The target is elongation factor 1-beta from a Thermoproteota archaeon.

Target sequence: MIGMARVLSLYRILVPPEVDLDAVKGAIPSALSEIGVQILEIEEAPLAFGVTAIRILLSAPEEEGVTDRIGEALSSIEGVSSVELERESRQG

Starting nanobody, numbered sequentially along the chain: QVQLVESGGGLVQAGGSLRLSCAASRRTLILADMAWFRQAPGKEREFVAKIDHMDGSTTYGDSVKGRFTISRDNAEYLVYLQMDSLKPEDTAVYYCAATYTDADYESPGEYEYWGQGTQVTVSS

Predicted complex (target, then binder):
Amino acid sequence: MIGMARVLSLYRILVPPEVDLDAVKGAIPSALSEIGVQILEIEEAPLAFGVTAIRILLSAPEEEGVTDRIGEALSSIEGVSSVELERESRQG
Amino acid sequence: QVQLVESGGGLVQAGGSLRLSCAASRRTLILADMAWFRQAPGKEREFVAKIDHMDGSTTYGDSVKGRFTISRDNAEYLVYLQMDSLKPEDTAVYYCAATYTDADYESPGEYEYWGQGTQVTVSS
């Protein structure tokens, strides 16, 4: 019998070059505050044409719909041009 | 910034063993598939081994199957390549690589992050 499990997940969001990257990064914790996530790490990677990818490693409860709620919350941050769940793995 | 740093290369006689290590600088790589590639002089980069991020399942290139073992320690952010029964044909620069893509893992172009490489030389 496994108690309430959490899911380790990696989201990637894209930020266009005209958008203040630090503002987007600063908004991530508040955007996710009601979902019960733990933000474990944030990584930046420049892409092409000045677009930046931000990868966000999260620990979140294994609940129905939580992936959709995280995706919607990240998409709502001003300046974010796309959101993708790249990977996930059950946390034991 | 994500970095991969290989270590453990060196000179060894045929039939010997070496263990390579790859240190990852970021926790995001816990969710990466990790791989080893090698490149001998004048040859293309060749797939050696991969370990899956989900269940730790492993895949090996045909030329090393049964002799090499890939493993990972996610708590220490390390990936290993145990190389046994080494042959002169195993002489190469060995590269650690990482990807978040589920595509063709045997292709070097599918890997986003690469280490600088460590030289392994197997003498006859």
């Amino acid at each position: 019998m496994i108690g309430m499990a959490r899911v380790l997940s990696l989201y990637r969001i894209l930020v266009p070059p005209e958008v203040d990257l630090d503002a987007v990064k600063g908004a991530i914790p508040s955007a996710l505050s009601e979902i019960g996530v733990q933000i474990l790490e944030i990584e930046e990677a420049p892409l092409a044409f000045g677009v930046t990818a931000i990868r966000i490693l999260l620990s979140a409860p294994e609940e129905e719909g939580v992936t959709d709620r995280i995706g919607e919350a990240l998409s709502s941050i001003e300046g974010v041009s796309s959101v993708e769940l790249e990977r996930e793995s059950r946390q034991g | 910034q994500v970095q991969l740093v290989e270590s453990g290369g060196g000179l060894v006689q045929a039939g010997g063993s070496l263990r390579l290590s790859c240190a990852a600088s970021r926790r995001t790589l816990i969710l990466a598939d990790m791989a080893w590639f090698r490149q001998a002089p004048g040859k293309e980069r060749e797939f050696v081994a991969k370990i899956d991020h989900m269940d730790g399942s492993t895949t090996y290139g045909d030329s090393v199957k049964g002799r090499f073992t890939i493993s990972r320690d996610n708590a220490e952010y390390l990936v290993y390549l145990q190389m046994d029964s080494l042959k002169p044909e195993d002489t190469a620069v060995y590269y650690c690589a990482a990807t978040y893509t589920d595509a063709d893992y045997e292709s070097p172009g599918e890997y986003e992050y690469w280490g600088q490489g460590t030289q392994v030389t197997v003498s006859s």

All structures and binding effects here are computed and have yet to be confirmed by experiment.

The first variant changes the binder's His53 to Trp in CDR2, and predicted binding is essentially unchanged. Histidine hydrogen-bonds to target Arg87, whereas tryptophan simply rests against Arg87 and Glu88. The added surface may offset the loss of that bond and of the backbone bond from binder Thr101 to Arg87. The starting design remains the baseline.

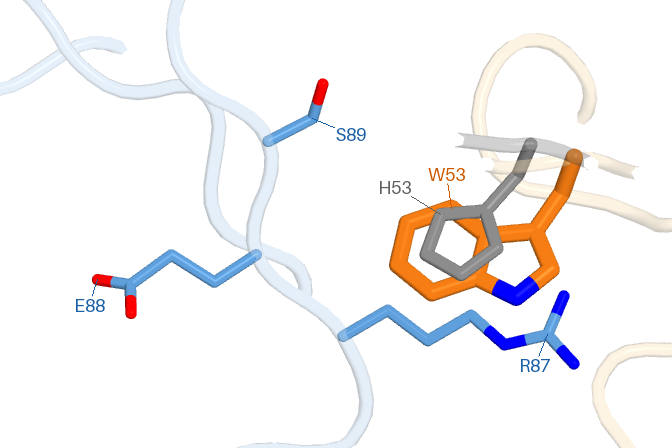
His53 to Trp near target Arg87, Glu88 and Ser89, with the old side chain gray, the new one orange and target residues blue. In every panel, a dashed line is a polar contact in that particular model; the description keeps to bonds found in a majority of the models.

Mutating Thr28 to Leu and Leu31 to Met in CDR1 leaves the modelled interaction about as strong as before. Leu28 gives up threonine's hydrogen bond to target Glu43 but makes a backbone bond to Glu41. Met31 keeps leucine's contacts with target Leu8, Leu10, Leu57 and Arg87, suggesting that another flexible hydrophobic side chain can fit there. Neither mutation is kept.

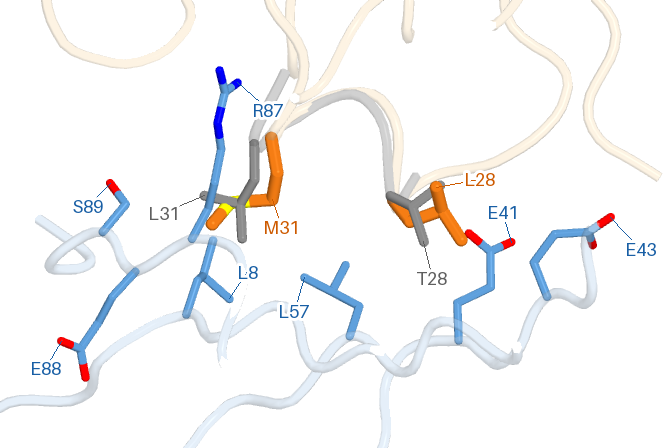
Thr28 to Leu and Leu31 to Met, with target Leu8, Glu41, Glu43, Leu57 and Arg87.

With Leu31 to Lys and, in CDR3, Thr101 to Ala, predicted binding is sharply reduced. The binder cannot be placed reliably, so there are no new contacts to interpret. Lysine would bring a positive charge among the target's leucines and close to Arg87, a plausible cause, though Ala101 may contribute.

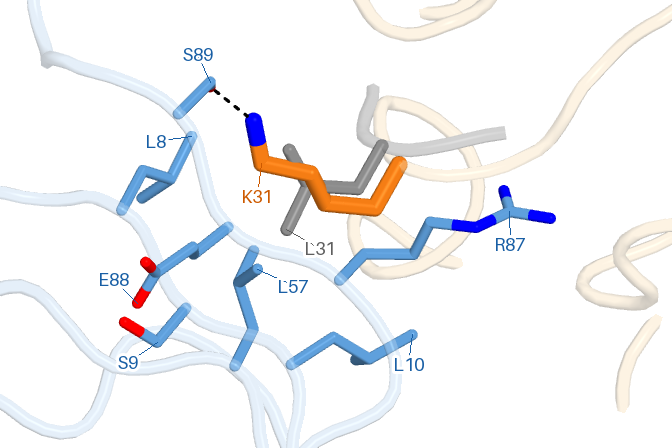
Leu31 to Lys among target Leu8, Leu10, Leu57 and Arg87.

Changing His53 to Ala improves predicted binding. Alanine only grazes target Arg87, and histidine's hydrogen bond is gone, so the contacts do not explain the gain. A small side chain may leave Arg87 more room to settle among its other partners. This variant becomes the baseline.

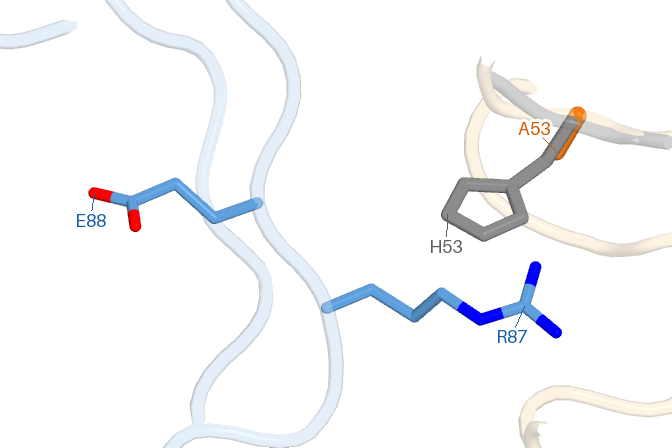
His53 to Ala beside target Arg87 and Glu88.

The modelled interaction gets much weaker with Asp33 to Trp in CDR1 and Met54 to Leu in CDR2. Leu54 touches target Arg87 and Ser89 just as methionine does, but Trp33 replaces a salt bridge to Arg87 with simple contact. Binder Asp102 and Tyr100 also lose their salt bridge and backbone bond to Arg87, and a new bridge from binder Asp52 apparently cannot compensate. Disruption around this arginine is the likely cause, although the mutations are not tested separately.

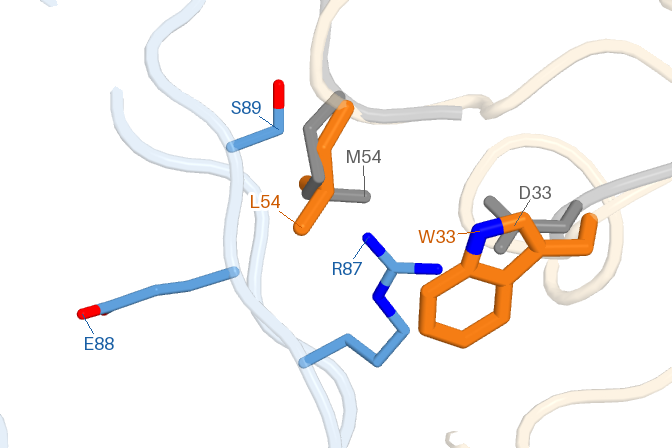
Asp33 to Trp and Met54 to Leu around target Arg87, Glu88 and Ser89.

Met54 to Phe, paired with Tyr105 to Glu in CDR3, reduces predicted binding. Phenylalanine adds target Glu88 to methionine's contacts with Arg87 and Ser89, while binder position 105 has no lasting contact before or after. Nothing in these contacts accounts for the decline.

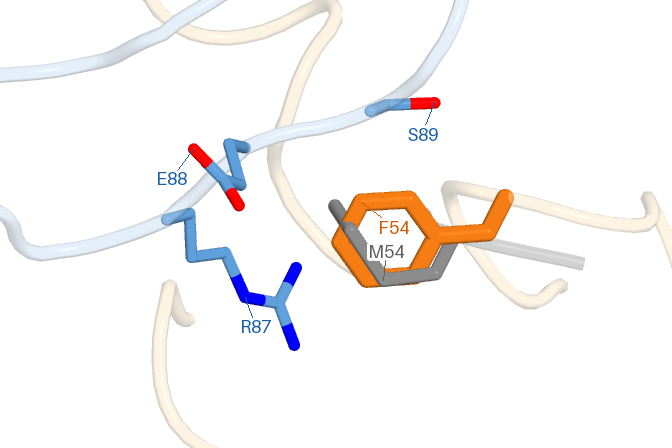
Met54 to Phe next to target Arg87, Glu88 and Ser89.

When Thr28 to Ile is combined with Met54 to Arg, the modelled interaction gets much stronger. Isoleucine loses threonine's hydrogen bond to target Glu43, but it lies against Leu10, Glu43 and Arg55 and bonds to Glu41 through its backbone. Its branched hydrocarbon plausibly suits Leu10 and the nonpolar stems of the charged residues. Binder Arg26 gains a salt bridge to Glu43 as Arg27 loses its bridge to Glu41, and binder Tyr100 closes against target Arg87.

Arg54 keeps methionine's contacts with target Arg87 and Ser89, despite bringing like charges together. Ile28 is easier to rationalize, but neither mutation can be credited alone. Both join Ala53 in the new baseline.

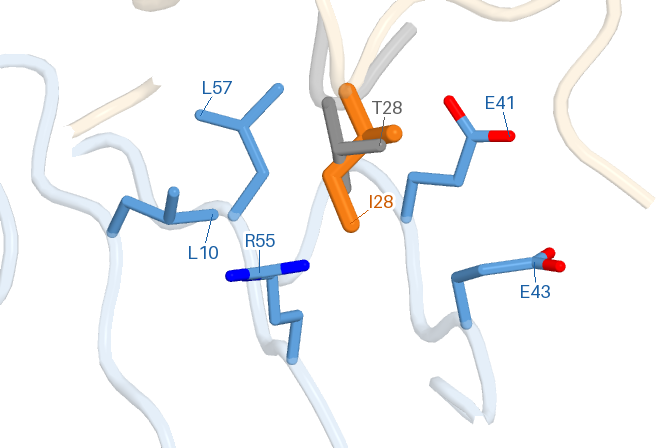
Thr28 to Ile with target Leu10, Glu41, Glu43, Arg55 and Leu57.

Leu31 to Tyr on its own greatly reduces predicted binding and leaves the binder's placement uncertain. Leucine nestles among target Leu8, Ser9, Leu10, Leu57 and Arg87, with a backbone bond to Arg87. A rigid ring with a polar tip probably fits poorly in a space that accepts leucine or methionine.

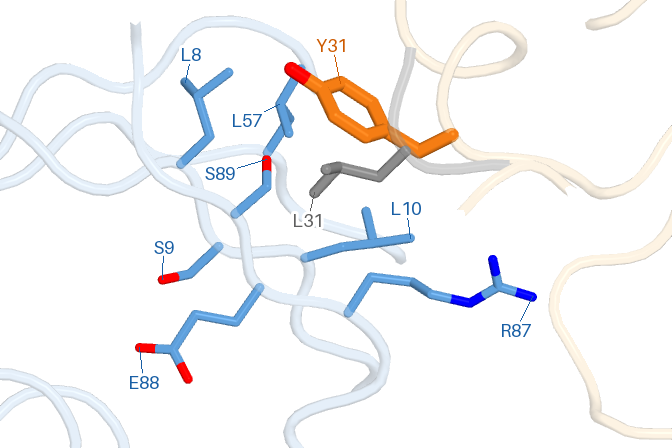
Leu31 to Tyr among target Leu8, Ser9, Leu10, Leu57 and Arg87.

A variant with Arg26 to Lys in CDR1 and Asp102 to Leu in CDR3 has a weaker modelled interaction. Arginine forms salt bridges to target Glu41 and Glu43, and lysine retains only the one to Glu43. Leu102 abandons aspartate's bridge to target Arg87 and finds no stable partner. Either loss of charge pairing could be responsible.

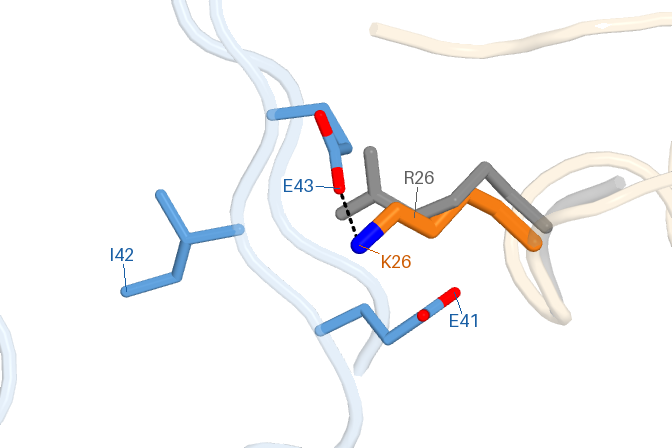
Arg26 to Lys beside target Glu41, Ile42 and Glu43.

Predicted binding drops steeply with Tyr100 to Leu in CDR3. Leucine still touches target Leu10 and Arg55 and keeps the backbone bond to Arg87, but no longer lies against that arginine. Binder Ile30 also loses touch with target Leu57. A broad aromatic ring, well suited to arginine side chains, seems to fill this space better than leucine can.

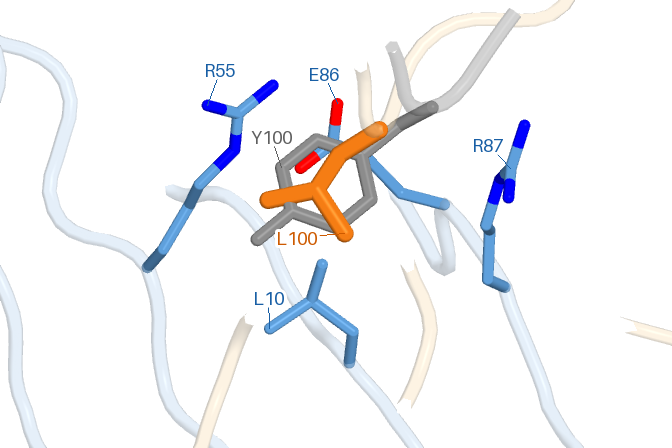
Tyr100 to Leu with target Leu10, Arg55, Glu86 and Arg87.

Ile28 to Asp makes the modelled interaction far weaker. Aspartate holds none of isoleucine's contacts with target Leu10, Glu41, Glu43 and Arg55, and binder Val2, Ile30 and Leu31 lose contacts too. A carboxylate is probably repelled by the glutamates and ill suited to covering Leu10, which could dislodge the surrounding loop.

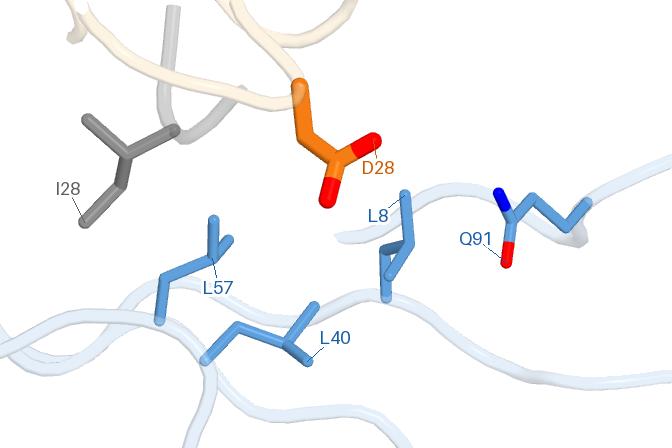
Ile28 to Asp, with the old binder laid onto the new pose, and target Leu8, Leu40, Leu57 and Gln91.

With Asp102 to Ser, predicted binding is reduced. The salt bridge to target Arg87 becomes a neutral hydrogen bond, and binder Thr101 loses its backbone bond to the same residue. This single mutation suggests that the negative charge matters and that polarity alone is not enough.

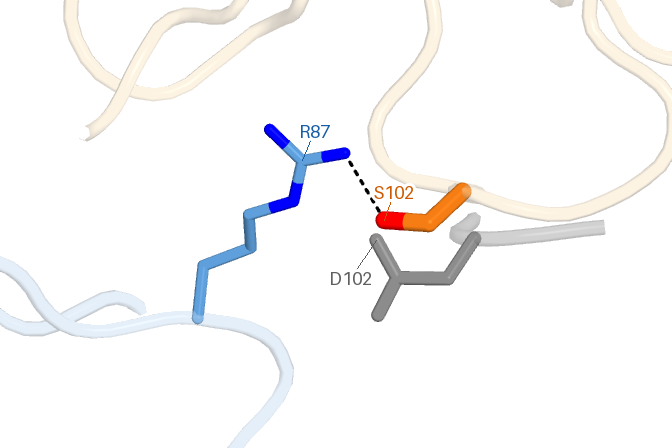
Asp102 to Ser beside target Arg87.

Leu31 to Glu together with Tyr100 to Trp weakens the modelled interaction severely. No dependable binding arrangement emerges. Glutamate would put a charge against the target's leucines, and tryptophan would need more room than tyrosine near target Leu10, Arg55 and Arg87. Their shares of the loss cannot be separated.

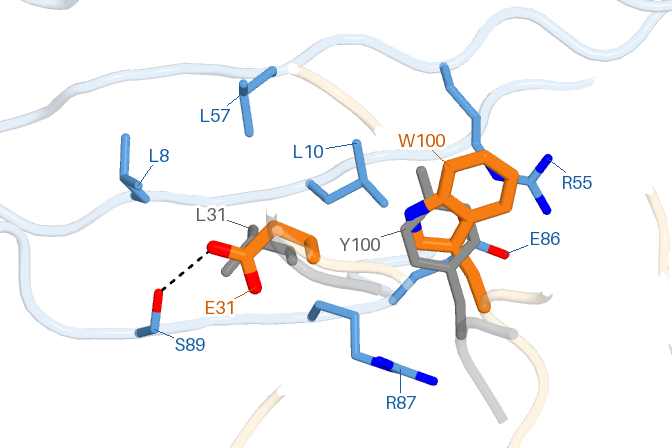
Leu31 to Glu and Tyr100 to Trp, with target Leu8, Leu10, Arg55, Leu57 and Arg87.

Replacing Thr99 with Trp in CDR3 brings a large reduction in predicted binding. Both residues only brush target Arg87, and binder Ile28 even gains contact with target Glu41. The contacts offer no explanation, though the large ring might strain the loop that positions binder Tyr100 and Asp102.

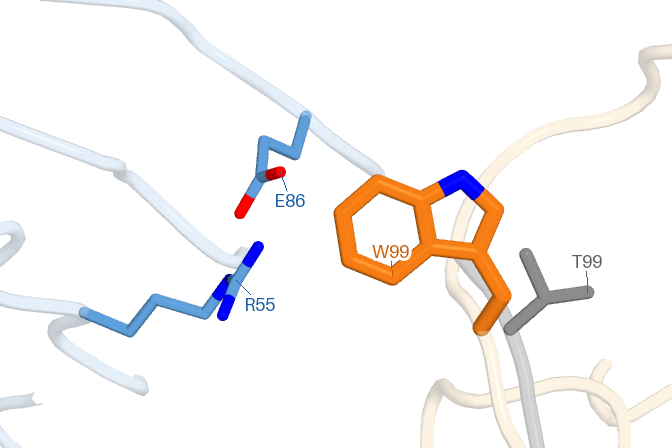
Thr99 to Trp near target Arg55 and Glu86.

The modelled interaction is also much weaker after Thr101 to Tyr. Threonine's backbone bond to target Arg87 disappears, and tyrosine makes only glancing contact with Arg55 and Arg87. The bulkier side chain may shift the CDR3 backbone, a cost that a new hydrogen bond from binder Arg26 to the backbone of target Ile42 does not appear to repay.

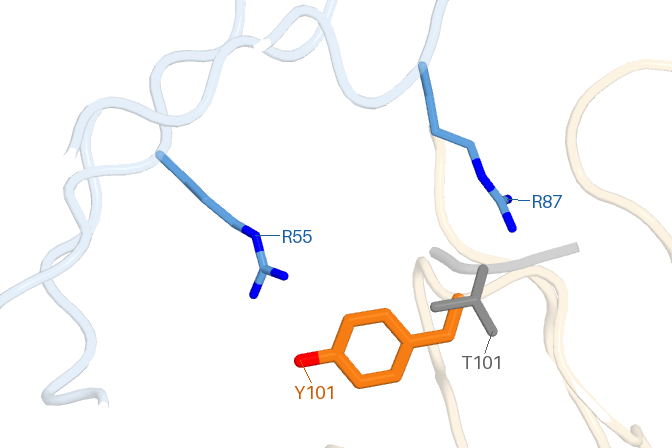
Thr101 to Tyr with target Arg55 and Arg87.

Combining Tyr100 to Phe with Asp102 to Trp reduces predicted binding. Phenylalanine keeps the contacts with target Leu10 and Arg55 and the backbone bond to Arg87 but, like leucine, no longer rests against Arg87. Trp102 touches that arginine without a salt bridge. Since removing the charge at 102 is already unfavorable, the value of tyrosine's hydroxyl remains unclear.

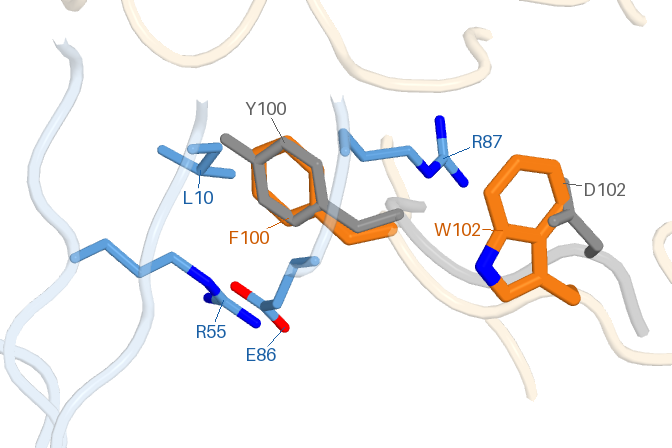
Tyr100 to Phe and Asp102 to Trp, with target Leu10, Arg55, Glu86 and Arg87.

For Ala32 to Trp in CDR1, the modelled interaction gets far weaker. Alanine only skims target Arg87, whereas tryptophan reaches Leu10 and Arg55. Binder Tyr100 loses those same contacts, and Ile28 loses target Glu43. The new ring appears to displace better-fitting neighbors from a site that is already filled.

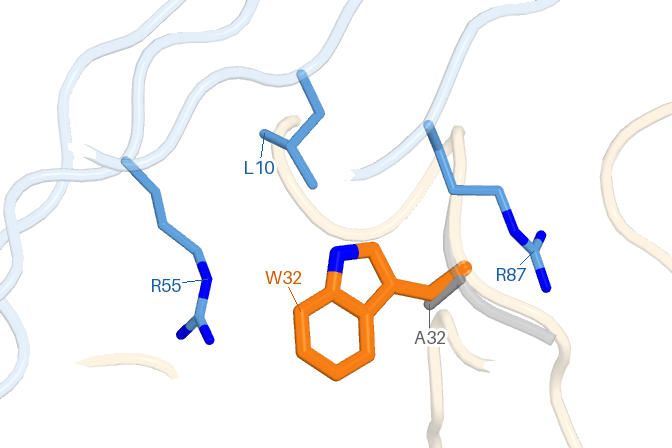
Ala32 to Trp with target Leu10, Arg55 and Arg87.

Reverting Ile28 to Thr while mutating Leu31 to Tyr strongly reduces predicted binding. The complex again has no reliable arrangement. Both baseline residues touch target Leu10, but Tyr31 alone produces the same kind of result, so this variant says little about threonine.

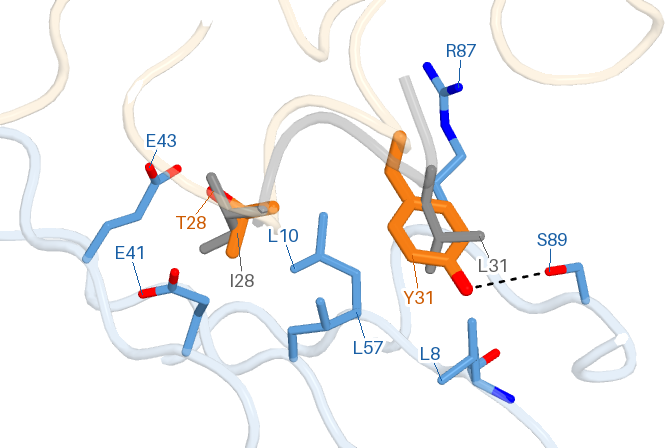
Ile28 to Thr and Leu31 to Tyr, with target Leu8, Leu10, Glu41, Glu43, Leu57 and Arg87.

Ile28 to Val with Thr99 to Asn gives a weaker modelled interaction. Valine preserves the contacts with target Leu10 and Glu43 and the backbone bond to Glu41, but no longer reaches Arg55. Asn99, like threonine, hardly meets target Arg87. The shorter side chain at 28 may explain the decline, though an effect of Asn99 on CDR3 cannot be excluded.

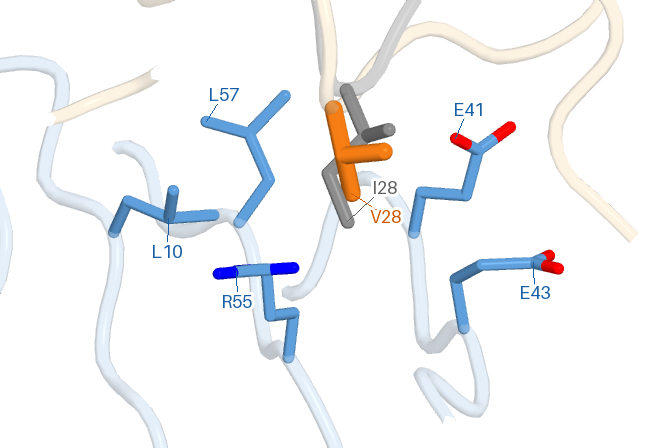
Ile28 to Val with target Leu10, Glu41, Glu43, Arg55 and Leu57.

The best design overall carries Thr28 to Ile, His53 to Ala and Met54 to Arg. Its predicted binding is greatly improved over the start, and its interface is modelled with confidence.

Final sequence: QVQLVESGGGLVQAGGSLRLSCAASRRILILADMAWFRQAPGKEREFVAKIDARDGSTTYGDSVKGRFTISRDNAEYLVYLQMDSLKPEDTAVYYCAATYTDADYESPGEYEYWGQGTQVTVSS

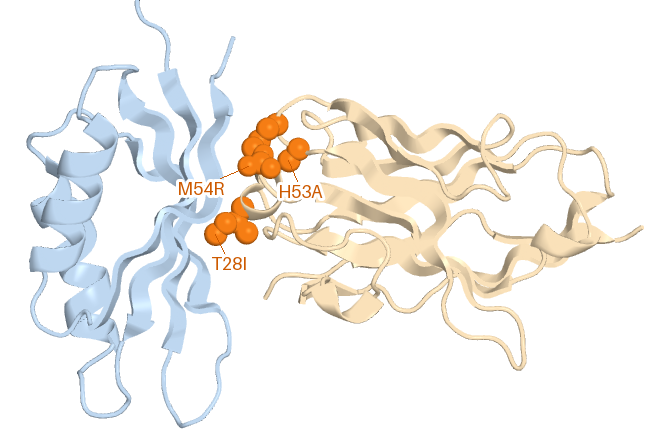
The final complex, with the target pale blue, the binder pale orange and side chains that differ from the start as orange spheres.

The predictions favor a binder that covers the hydrophobic patch of target Leu8, Leu10 and Leu57 and complements the charges around it. The patch is best served by Leu31, with methionine apparently tolerated, flanked by Ile28 and Ile30. Tyr100 spans target Leu10, Arg55 and Arg87. Around Arg87, the favored arrangement has acidic side chains at binder positions 33 and 102, backbone bonds from 31, 100 and 101, and a small residue at 53. Binder Arg26 pairs with target Glu41 and Glu43, and binder Glu112 with target Arg55, although Glu112 is never varied. Arg54 belongs to the best design, but its own contribution is unresolved.

The predictions argue against charged residues or tyrosine at binder position 31, aspartate at 28, leucine at 100 and a neutral residue at 102. They also disfavor large rings at 32, 99 and 101, where small side chains seem to leave room for the main contacts to form.